The target was a bacterial HTH hxlR-type domain-containing protein.

Target sequence: MSECKSPVSTALSLIGGKWKIAIIYNLRLEPVRFGELKRILAPITQQMLTKQLREMERDCLINRKVYEVIPPKVEYSLTDFGQSFMPVMESLCKWSTENKELMQSISKDSRVG

Starting binder sequence: MTFEELYKEARKELEEKIKKVSNKELAEKIFESQFSKLEKKLKKNGFKLDDDELAILITQFFADFEEIIAKIINV

Here is the predicted structure of the unmutated complex.
């Protein structure tokens, strides 16, 4: 019997990991160039950024636009689907903010300094 | 060497090295190394890419990587 994933589990398979939520956040207001995304998301490698962006494009979360000008220009932007995640991100941000001290305490204690 | 010749050489070397591994994580490390090598060779041969040209190049090289992986691992 195939595993029946919950709607939340399905969503996490789509936007999960260290980088995809951060990419969505940085594309929320305007298109962004590859080099700028790499600088904002340091220390992400070129390989990792390319992997994330290609997966997100396949998953219809972002658009990649290559302007045929000299010199060439490449921008990434959210699709309507990608943009629809923003209320969810806002809720996660609120939850994290409301629990900030506990979450910071958990991180520090697990490292034992 | 021309840009096209440098790219073909890099793609060939990528494929040869990836055939020797069966782990996707190791294959991704090989991709990163081989792309860095291609960047260095392009610079050495007088080809300087700006960020947008680099984005086009790395996306193309990554697409080739995915094709190689699909051939080797899914067969």
């Amino acid at each position: 019997m195939s595993e029946c994933k919950s709607p939340v589990s399905t969503a996490l398979s789509l936007i999960g990991g260290k980088w995809k939520i951060a990419i969505i956040y940085n594309l929320r207001l305007e298109p962004v160039r590859f080099g700028e995304l790499k600088r904002i998301l340091a220390p992400i490698t070129q390989q990792m950024l390319t992997k994330q962006l290609r997966e997100m494009e396949r998953d219809c979360l972002i658009n990649r636009k290559v302007y045929e000008v000299i010199p060439p220009k490449v921008e990434y932007s959210l699709t309507d689907f990608g943009q629809s995640f923003m209320p969810v991100m806002e809720s996660l941000c609120k939850w994290s903010t409301e629990n900030k001290e506990l979450m910071q305490s958990i991180s520090k204690d697990s490292r034992v300094g | 060497m021309t840009f096209e010749e440098l790219y073909k050489e890099a793609r060939k070397e990528l494929e040869e090295k990836i055939k020797k591994v069966s782990n996707k994580e190791l294959a991704e490390k090989i991709f990163e190394s081989q792309f860095s090598k291609l960047e260095k060779k392009l610079k050495k041969n007088g080809f300087k890419l700006d960020d947008d040209e680099l984005a086009i190049l790395i996306t193309q090289f990554f697409a080739d990587f995915e094709e190689i992986i699909a051939k080797i691992i899914n067969v």

All structures and outcomes here were computed predictions, and none was checked by experiment.

Trial 1 was Glu39Tyr/Ile58Tyr. In the starting binder, the first baseline, Glu39 on helix 2 hydrogen-bonded to target Gln46, and Ile58 on helix 3 rested against target Gln46 and Thr50. With both tyrosines, the design was predicted to be a poorer binder than the baseline and was dropped. It could not be placed reliably on the target. An aromatic ring may have been too bulky at position 58, though the two changes were not separated.

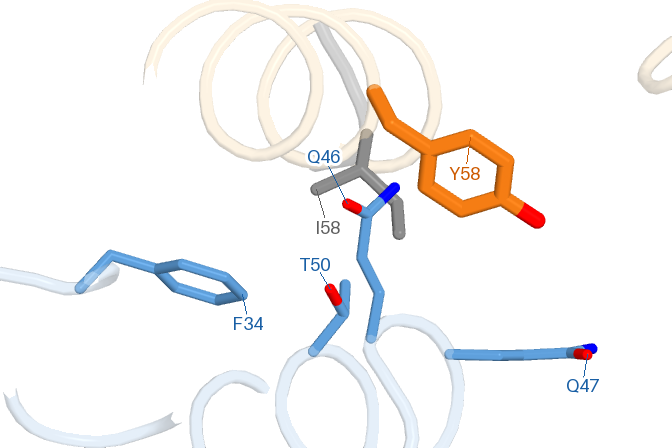
Ile58Tyr near target Phe34, Gln46, Gln47 and Thr50, with the old side chain gray, the new one orange and target residues blue. Here and below, any dashes link polar atoms that lie close in one sampled model; the description keeps to bonds found in a majority of the models.

Trial 2 was Glu28His/Leu54Tyr. Glu28 on helix 2 formed a salt bridge with target Lys51, while Leu54 on helix 3 only grazed target Gln46. Introducing the pair lowered predicted binding, so the baseline stayed. No dependable pose emerged. A mostly neutral histidine would give up the salt bridge, but the larger tyrosine could also have contributed.

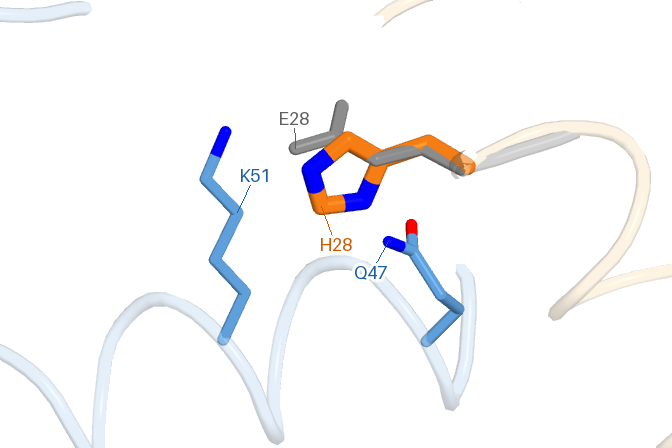
Glu28His overlaid on the baseline pose, with target Gln47 and Lys51.

Trial 3 was Glu32Asp/Ile58Gln. Glu32 on helix 2 lay against target Gln47, and binder Ile58 against target Gln46 and Thr50. Applied to this binder, the changes were predicted to be detrimental to binding and were discarded. The placement became uncertain. Shorter reach at position 32 or a polar amide in place of hydrophobic packing at 58 could have been responsible.

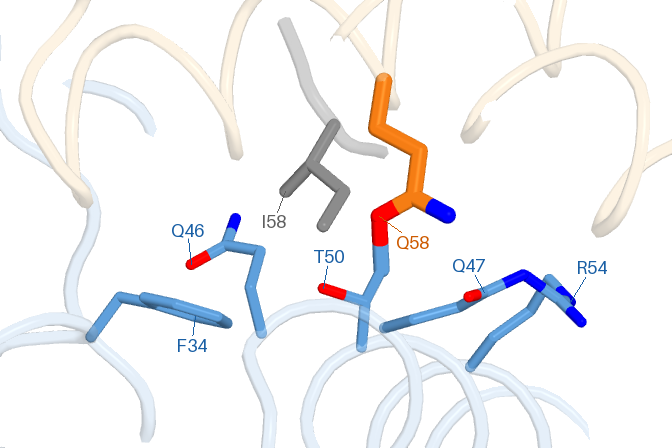
Ile58Gln with target Phe34, Gln46, Gln47, Thr50 and Arg54.

Trial 4 was Leu54Ile/Ala55Leu, both on helix 3. Leu54 had brushed target Gln46, and Ala55 had touched target Phe34. On a quick pass, the pair seemed to hurt predicted binding and was not kept. Without a trustworthy pose, contacts could not show whether the altered branching at 54 or the added bulk at 55 mattered.

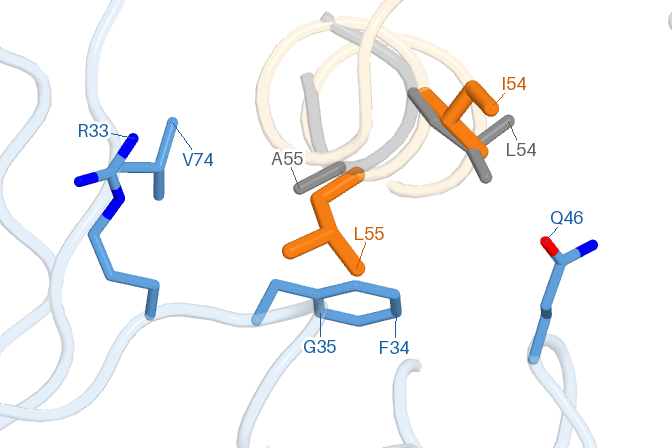
Leu54Ile/Ala55Leu overlaid on the baseline pose, with target Arg33, Phe34, Gly35, Gln46 and Val74.

Trial 5 was Glu39Arg, replacing the helix 2 glutamate that hydrogen-bonded to target Gln46. As modelled, the change appeared to impair binding, and Glu39 stayed. The binder had no well-defined position. Arginine cannot accept a hydrogen bond as glutamate does, and its charge may have suited this arginine- and lysine-rich target surface poorly.

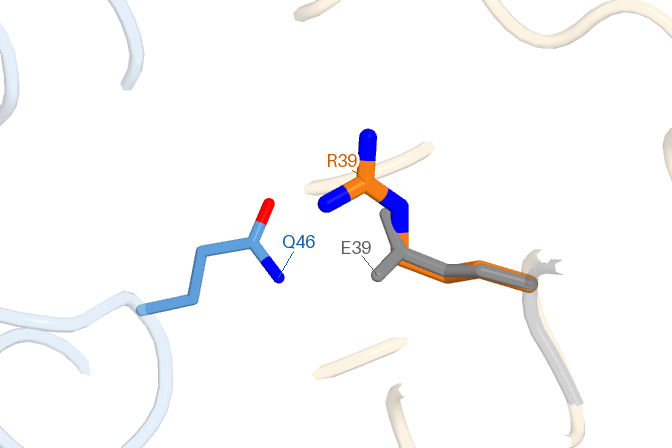
Glu39Arg overlaid on the baseline pose, with target Gln46.

Trial 6 was Asp51Asn. Binder Asp51 on helix 3 touched target Gly35 and formed a salt bridge with target Arg39. The amide version was expected to be a poorer binder than the baseline and was set aside. Its pose was unreliable. Because asparagine is nearly the same size as aspartate, the lost negative charge was the likely cause.

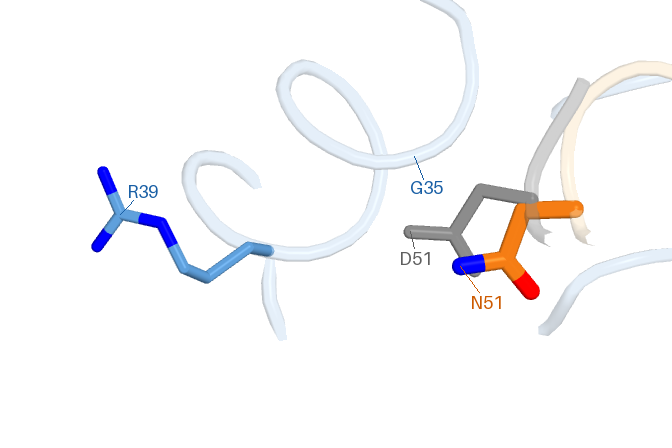
Asp51Asn with target Gly35 and Arg39.

Trial 7 was Glu32Arg/Glu66Lys. Binder Glu32 contacted target Gln47, and Glu66 on helix 3 made salt bridges with target Arg54 and Arg58. Introducing both charge reversals reduced computed binding, leaving the baseline unchanged. No convincing complex formed. Lysine facing the arginines probably replaced attraction with repulsion, although this trial did not isolate it.

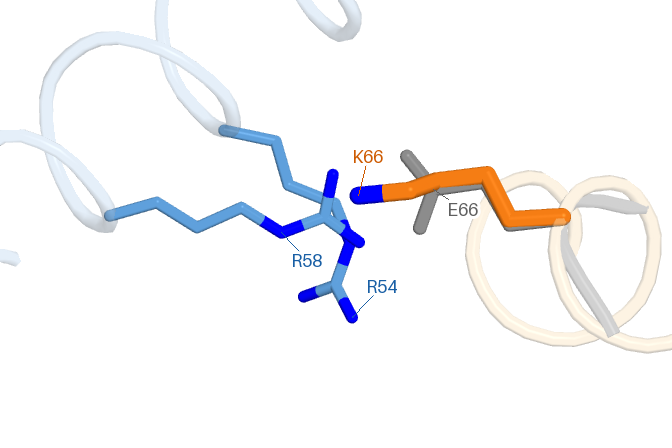
Glu66Lys overlaid on the baseline pose, with target Arg54 and Arg58.

Trial 8 was Glu28Asp/Ala55His. Binder Glu28 leaned on target Lys51 and paired with its charge, while the small Ala55 touched target Phe34. Together the changes were predicted to benefit binding, and this became the baseline. Asp28 kept the salt bridge. His55 nestled among target Phe34, Thr50, Val74 and Tyr76, hydrogen-bonding to Thr50 and Tyr76. Elsewhere, binder Asp51 gained a salt bridge with target Lys38, while binder Phe31 and Glu39 lost their contacts with target Gln47 and Gln46, respectively. The histidine plausibly filled a partly polar pocket, but the gain belonged to the pair.

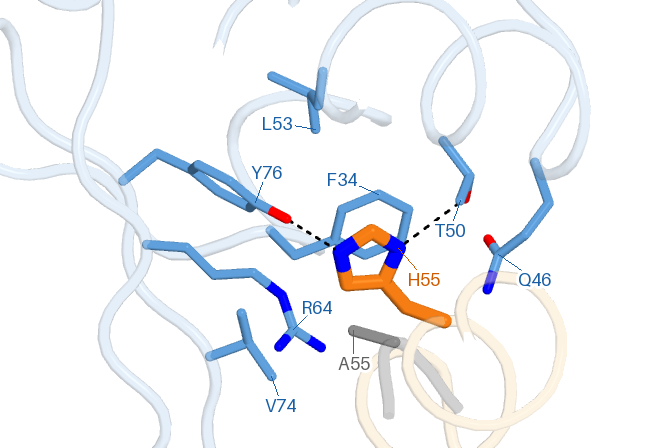
Ala55His with target Phe34, Thr50, Val74, Tyr76 and their neighbours.

Trial 9 was His55Asn/Ile58Val. Binder His55 occupied that pocket, and Ile58 lay across target Gln46, Gln47 and Thr50. At a first look, the smaller residues seemed to hurt modelled binding, and neither was kept. Asn55 hydrogen-bonded to target Arg64 and Tyr76 but lost target Thr50, and Val58 no longer reached target Gln46. Both probably filled their sites less completely.

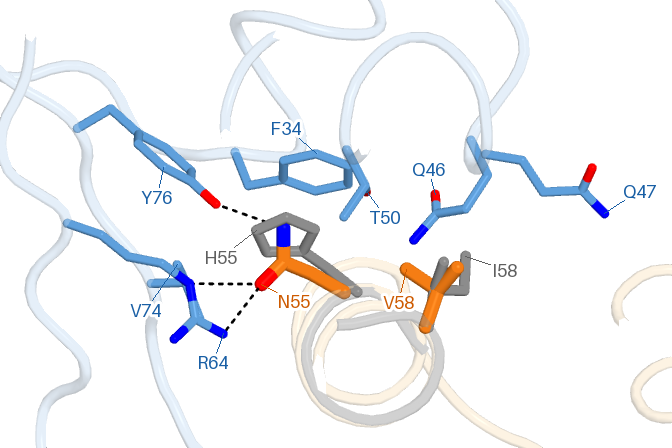
His55Asn/Ile58Val with target Phe34, Gln46, Gln47, Thr50, Arg64, Val74 and Tyr76.

Trial 10 was Ser36Asn/Thr59Asp. Ser36 on helix 2 hydrogen-bonded to target Gln47, and Thr59 on helix 3 only skimmed target Thr50, Arg54 and Arg64. The modelled pair appeared to enhance binding and was carried forward. Asn36 preserved the hydrogen bond, while Asp59 formed salt bridges with both arginines and a backbone hydrogen bond with target Arg54. Placing a carboxylate between positive groups was a plausible reason, though Asn36 may have contributed.

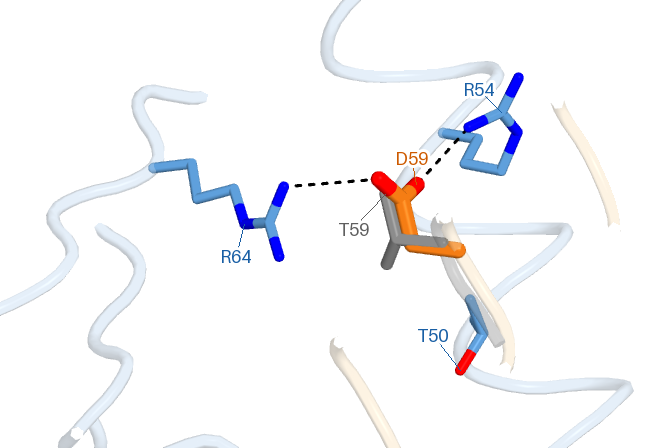
Thr59Asp with target Thr50, Arg54 and Arg64.

Trial 11 was Asp51Tyr/Asp59Asn. In this baseline, binder Asp51 hydrogen-bonded to target Gln46, and Asp59 bridged target Arg54 and Arg64. The result was predicted to be a poorer binder, so both aspartates stayed. Tyr51 merely rested on target Gln46. Asn59 hydrogen-bonded to target Arg54 but made no salt bridges. Neutral contacts seemed an inadequate substitute for charge at one or both positions.

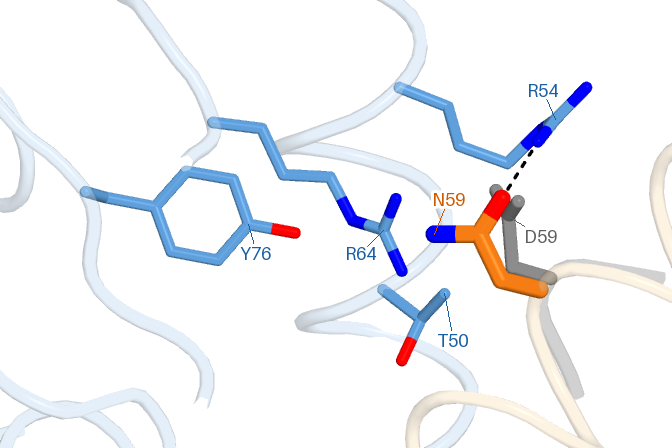
Asp59Asn with target Thr50, Arg54, Arg64 and Tyr76.

Trial 12 was Ile58Leu, at the helix 3 position covering target Gln46, Gln47 and Thr50. Introducing leucine raised predicted binding, and it joined the baseline. Leu58 touched the same residues, so its partners alone did not explain the gain. Binder Glu32 picked up packing against target Gln47, and binder Asp51 traded its hydrogen bond to target Gln46 for a salt bridge with target Lys38. Branching farther from the backbone may have let the helix settle better.

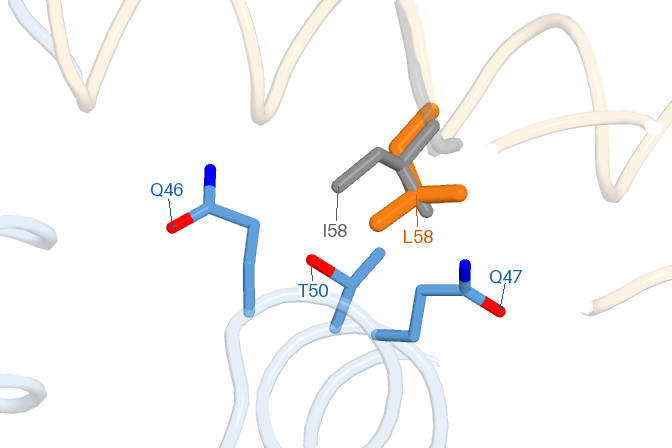
Ile58Leu with target Gln46, Gln47 and Thr50.

Trial 13 was Ile56Ser. Ile56 on helix 3 sat against target Pro72, in a loop, and Val74, on the adjoining strand. The change was predicted to be severely detrimental to binding and was rejected. No reliable pose remained. A small polar serine presumably could not cover this hydrophobic patch.

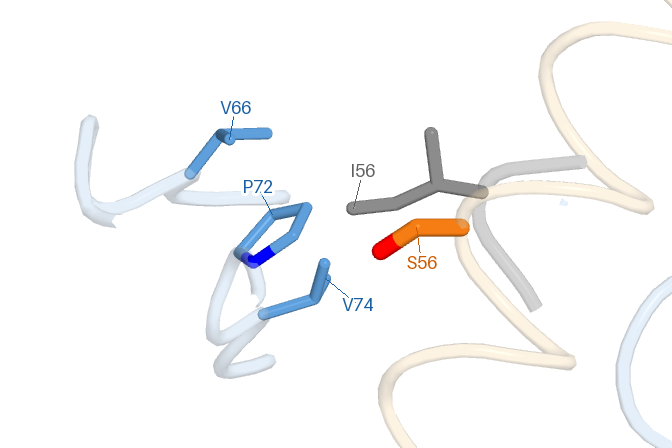
Ile56Ser with target Val66, Pro72 and Val74.

Trial 14 was Leu57Ile/Ala63Asp, both on helix 3. Leu57 had no consistent target contact, and Ala63 scarcely reached target Arg54. On a quick pass, the pair seemed to help predicted binding, and it became the baseline. Ile57 likewise made no lasting contact, whereas Asp63 added a salt bridge to target Arg54. That charge pairing was the likelier explanation, although an indirect effect of Ile57 could not be excluded.

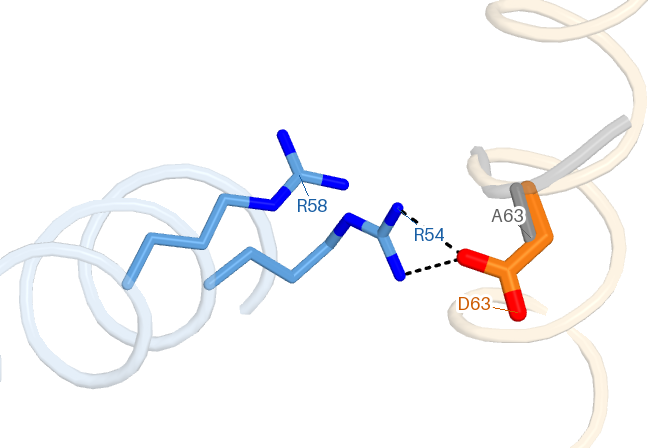
Ala63Asp with target Arg54 and Arg58.

Trial 15 was Glu32Ser/Leu58Lys. Binder Glu32 met target Gln47 through packing and a backbone hydrogen bond, and Leu58 covered target Gln46, Gln47 and Thr50. In the model, the pair appeared to impair binding greatly and was dropped. The binder could not be positioned with confidence. Burying a lysine in a packing site may have been costly, and serine offered less surface at 32.

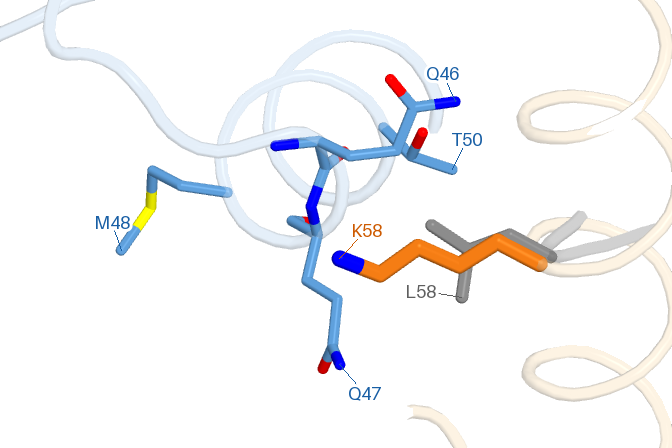
Leu58Lys overlaid on the baseline pose, with target Gln46, Gln47, Met48 and Thr50.

Trial 16 was Leu58Met, changing only the leucine over target Gln46, Gln47 and Thr50. With methionine, the design was expected to be a poorer binder than the baseline, so Leu58 stayed. Met58 retained those partners, but binder Phe35 lost contact with target Gln47. The longer, more flexible chain may have disturbed neighbouring packing.

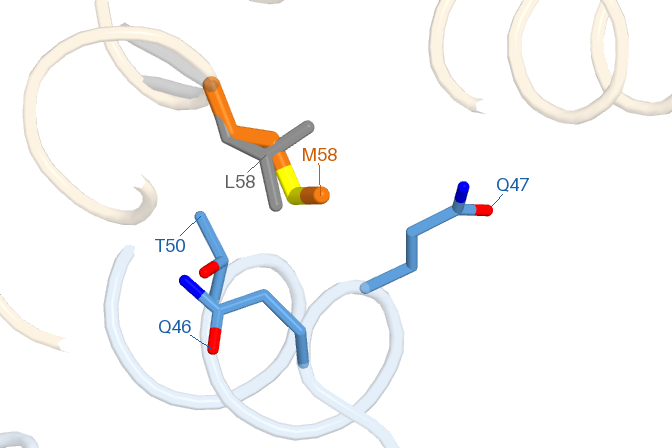
Leu58Met with target Gln46, Gln47 and Thr50.

Trial 17 was Glu66Lys alone, replacing the helix 3 glutamate paired with target Arg54 and Arg58. Introducing it sharply lowered computed binding, and Glu66 was retained. Lys66 made no stable target contact, and binder Asp52 lost its hydrogen bond to the backbone of target Val74. Lost salt bridges and charge repulsion were the likely causes, consistent with trial 7.

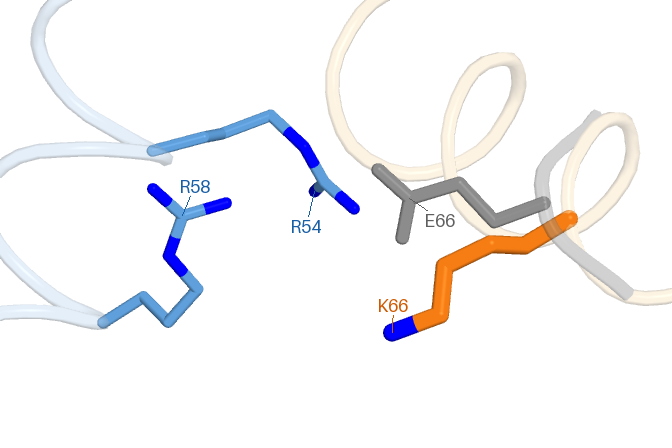
Glu66Lys with target Arg54 and Arg58.

Trial 18 was His55Leu. Binder His55 contacted target Phe34, Thr50, Val74 and Tyr76, with hydrogen bonds to Thr50 and Tyr76. Applied to this binder, leucine was predicted to be highly detrimental to binding and was not kept. Leu55 still touched target Phe34, Thr50 and Val74, but lost Tyr76 and the hydrogen bonds. Binder Asp52 also lost its bonds to the target backbone at Gly35 and Val74. The pocket apparently needed polar partners as well as bulk.

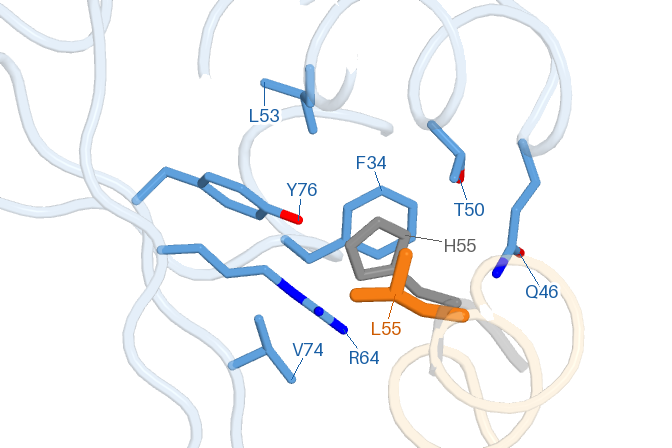
His55Leu with target Phe34, Thr50, Val74, Tyr76 and their neighbours.

The best design overall came from trial 14 and carried Glu28Asp/Ser36Asn/Ala55His/Leu57Ile/Ile58Leu/Thr59Asp/Ala63Asp. It was predicted to bind far better than the start, with a confidently modelled interface.

Final binder sequence: MTFEELYKEARKELEEKIKKVSNKELADKIFESQFNKLEKKLKKNGFKLDDDELHIILDQFFDDFEEIIAKIINV

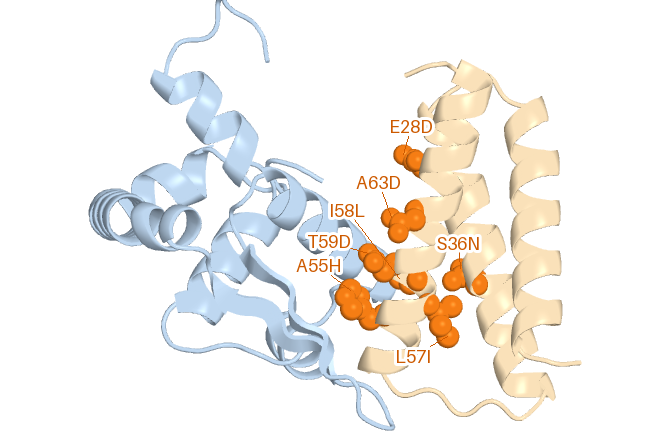
The final complex, with the target pale blue, the binder pale orange and side chains that differ from the start as orange spheres.

The predictions favored an interface carried by binder helix 3, with acidic side chains facing the target's basic ones. Binder Asp59, Asp63 and Glu66 engaged the target cluster of Arg54, Arg58 and Arg64, while binder Asp51 and Asp52 paired with target Lys38 and Arg33. Among these charges, the favored residues were histidine at 55, to pack and hydrogen-bond with target Thr50 and Tyr76, and hydrophobic isoleucine at 56, over target Pro72 and Val74. At 58, leucine was preferred to isoleucine or methionine. Binder Phe62 covered target Thr50, Lys51 and Arg54, though it, like Asp52, was never varied. Helix 2 added support around target Gln47 through Glu32, Phe35 and Asn36.

The predictions argued against neutralizing or reversing the interface acids, notably Glu66, against a small polar residue at 56, and against giving up hydrogen bonding at 55. Aromatic, polar, charged or smaller residues at 58 also fared poorly, but each was tried only alongside another change.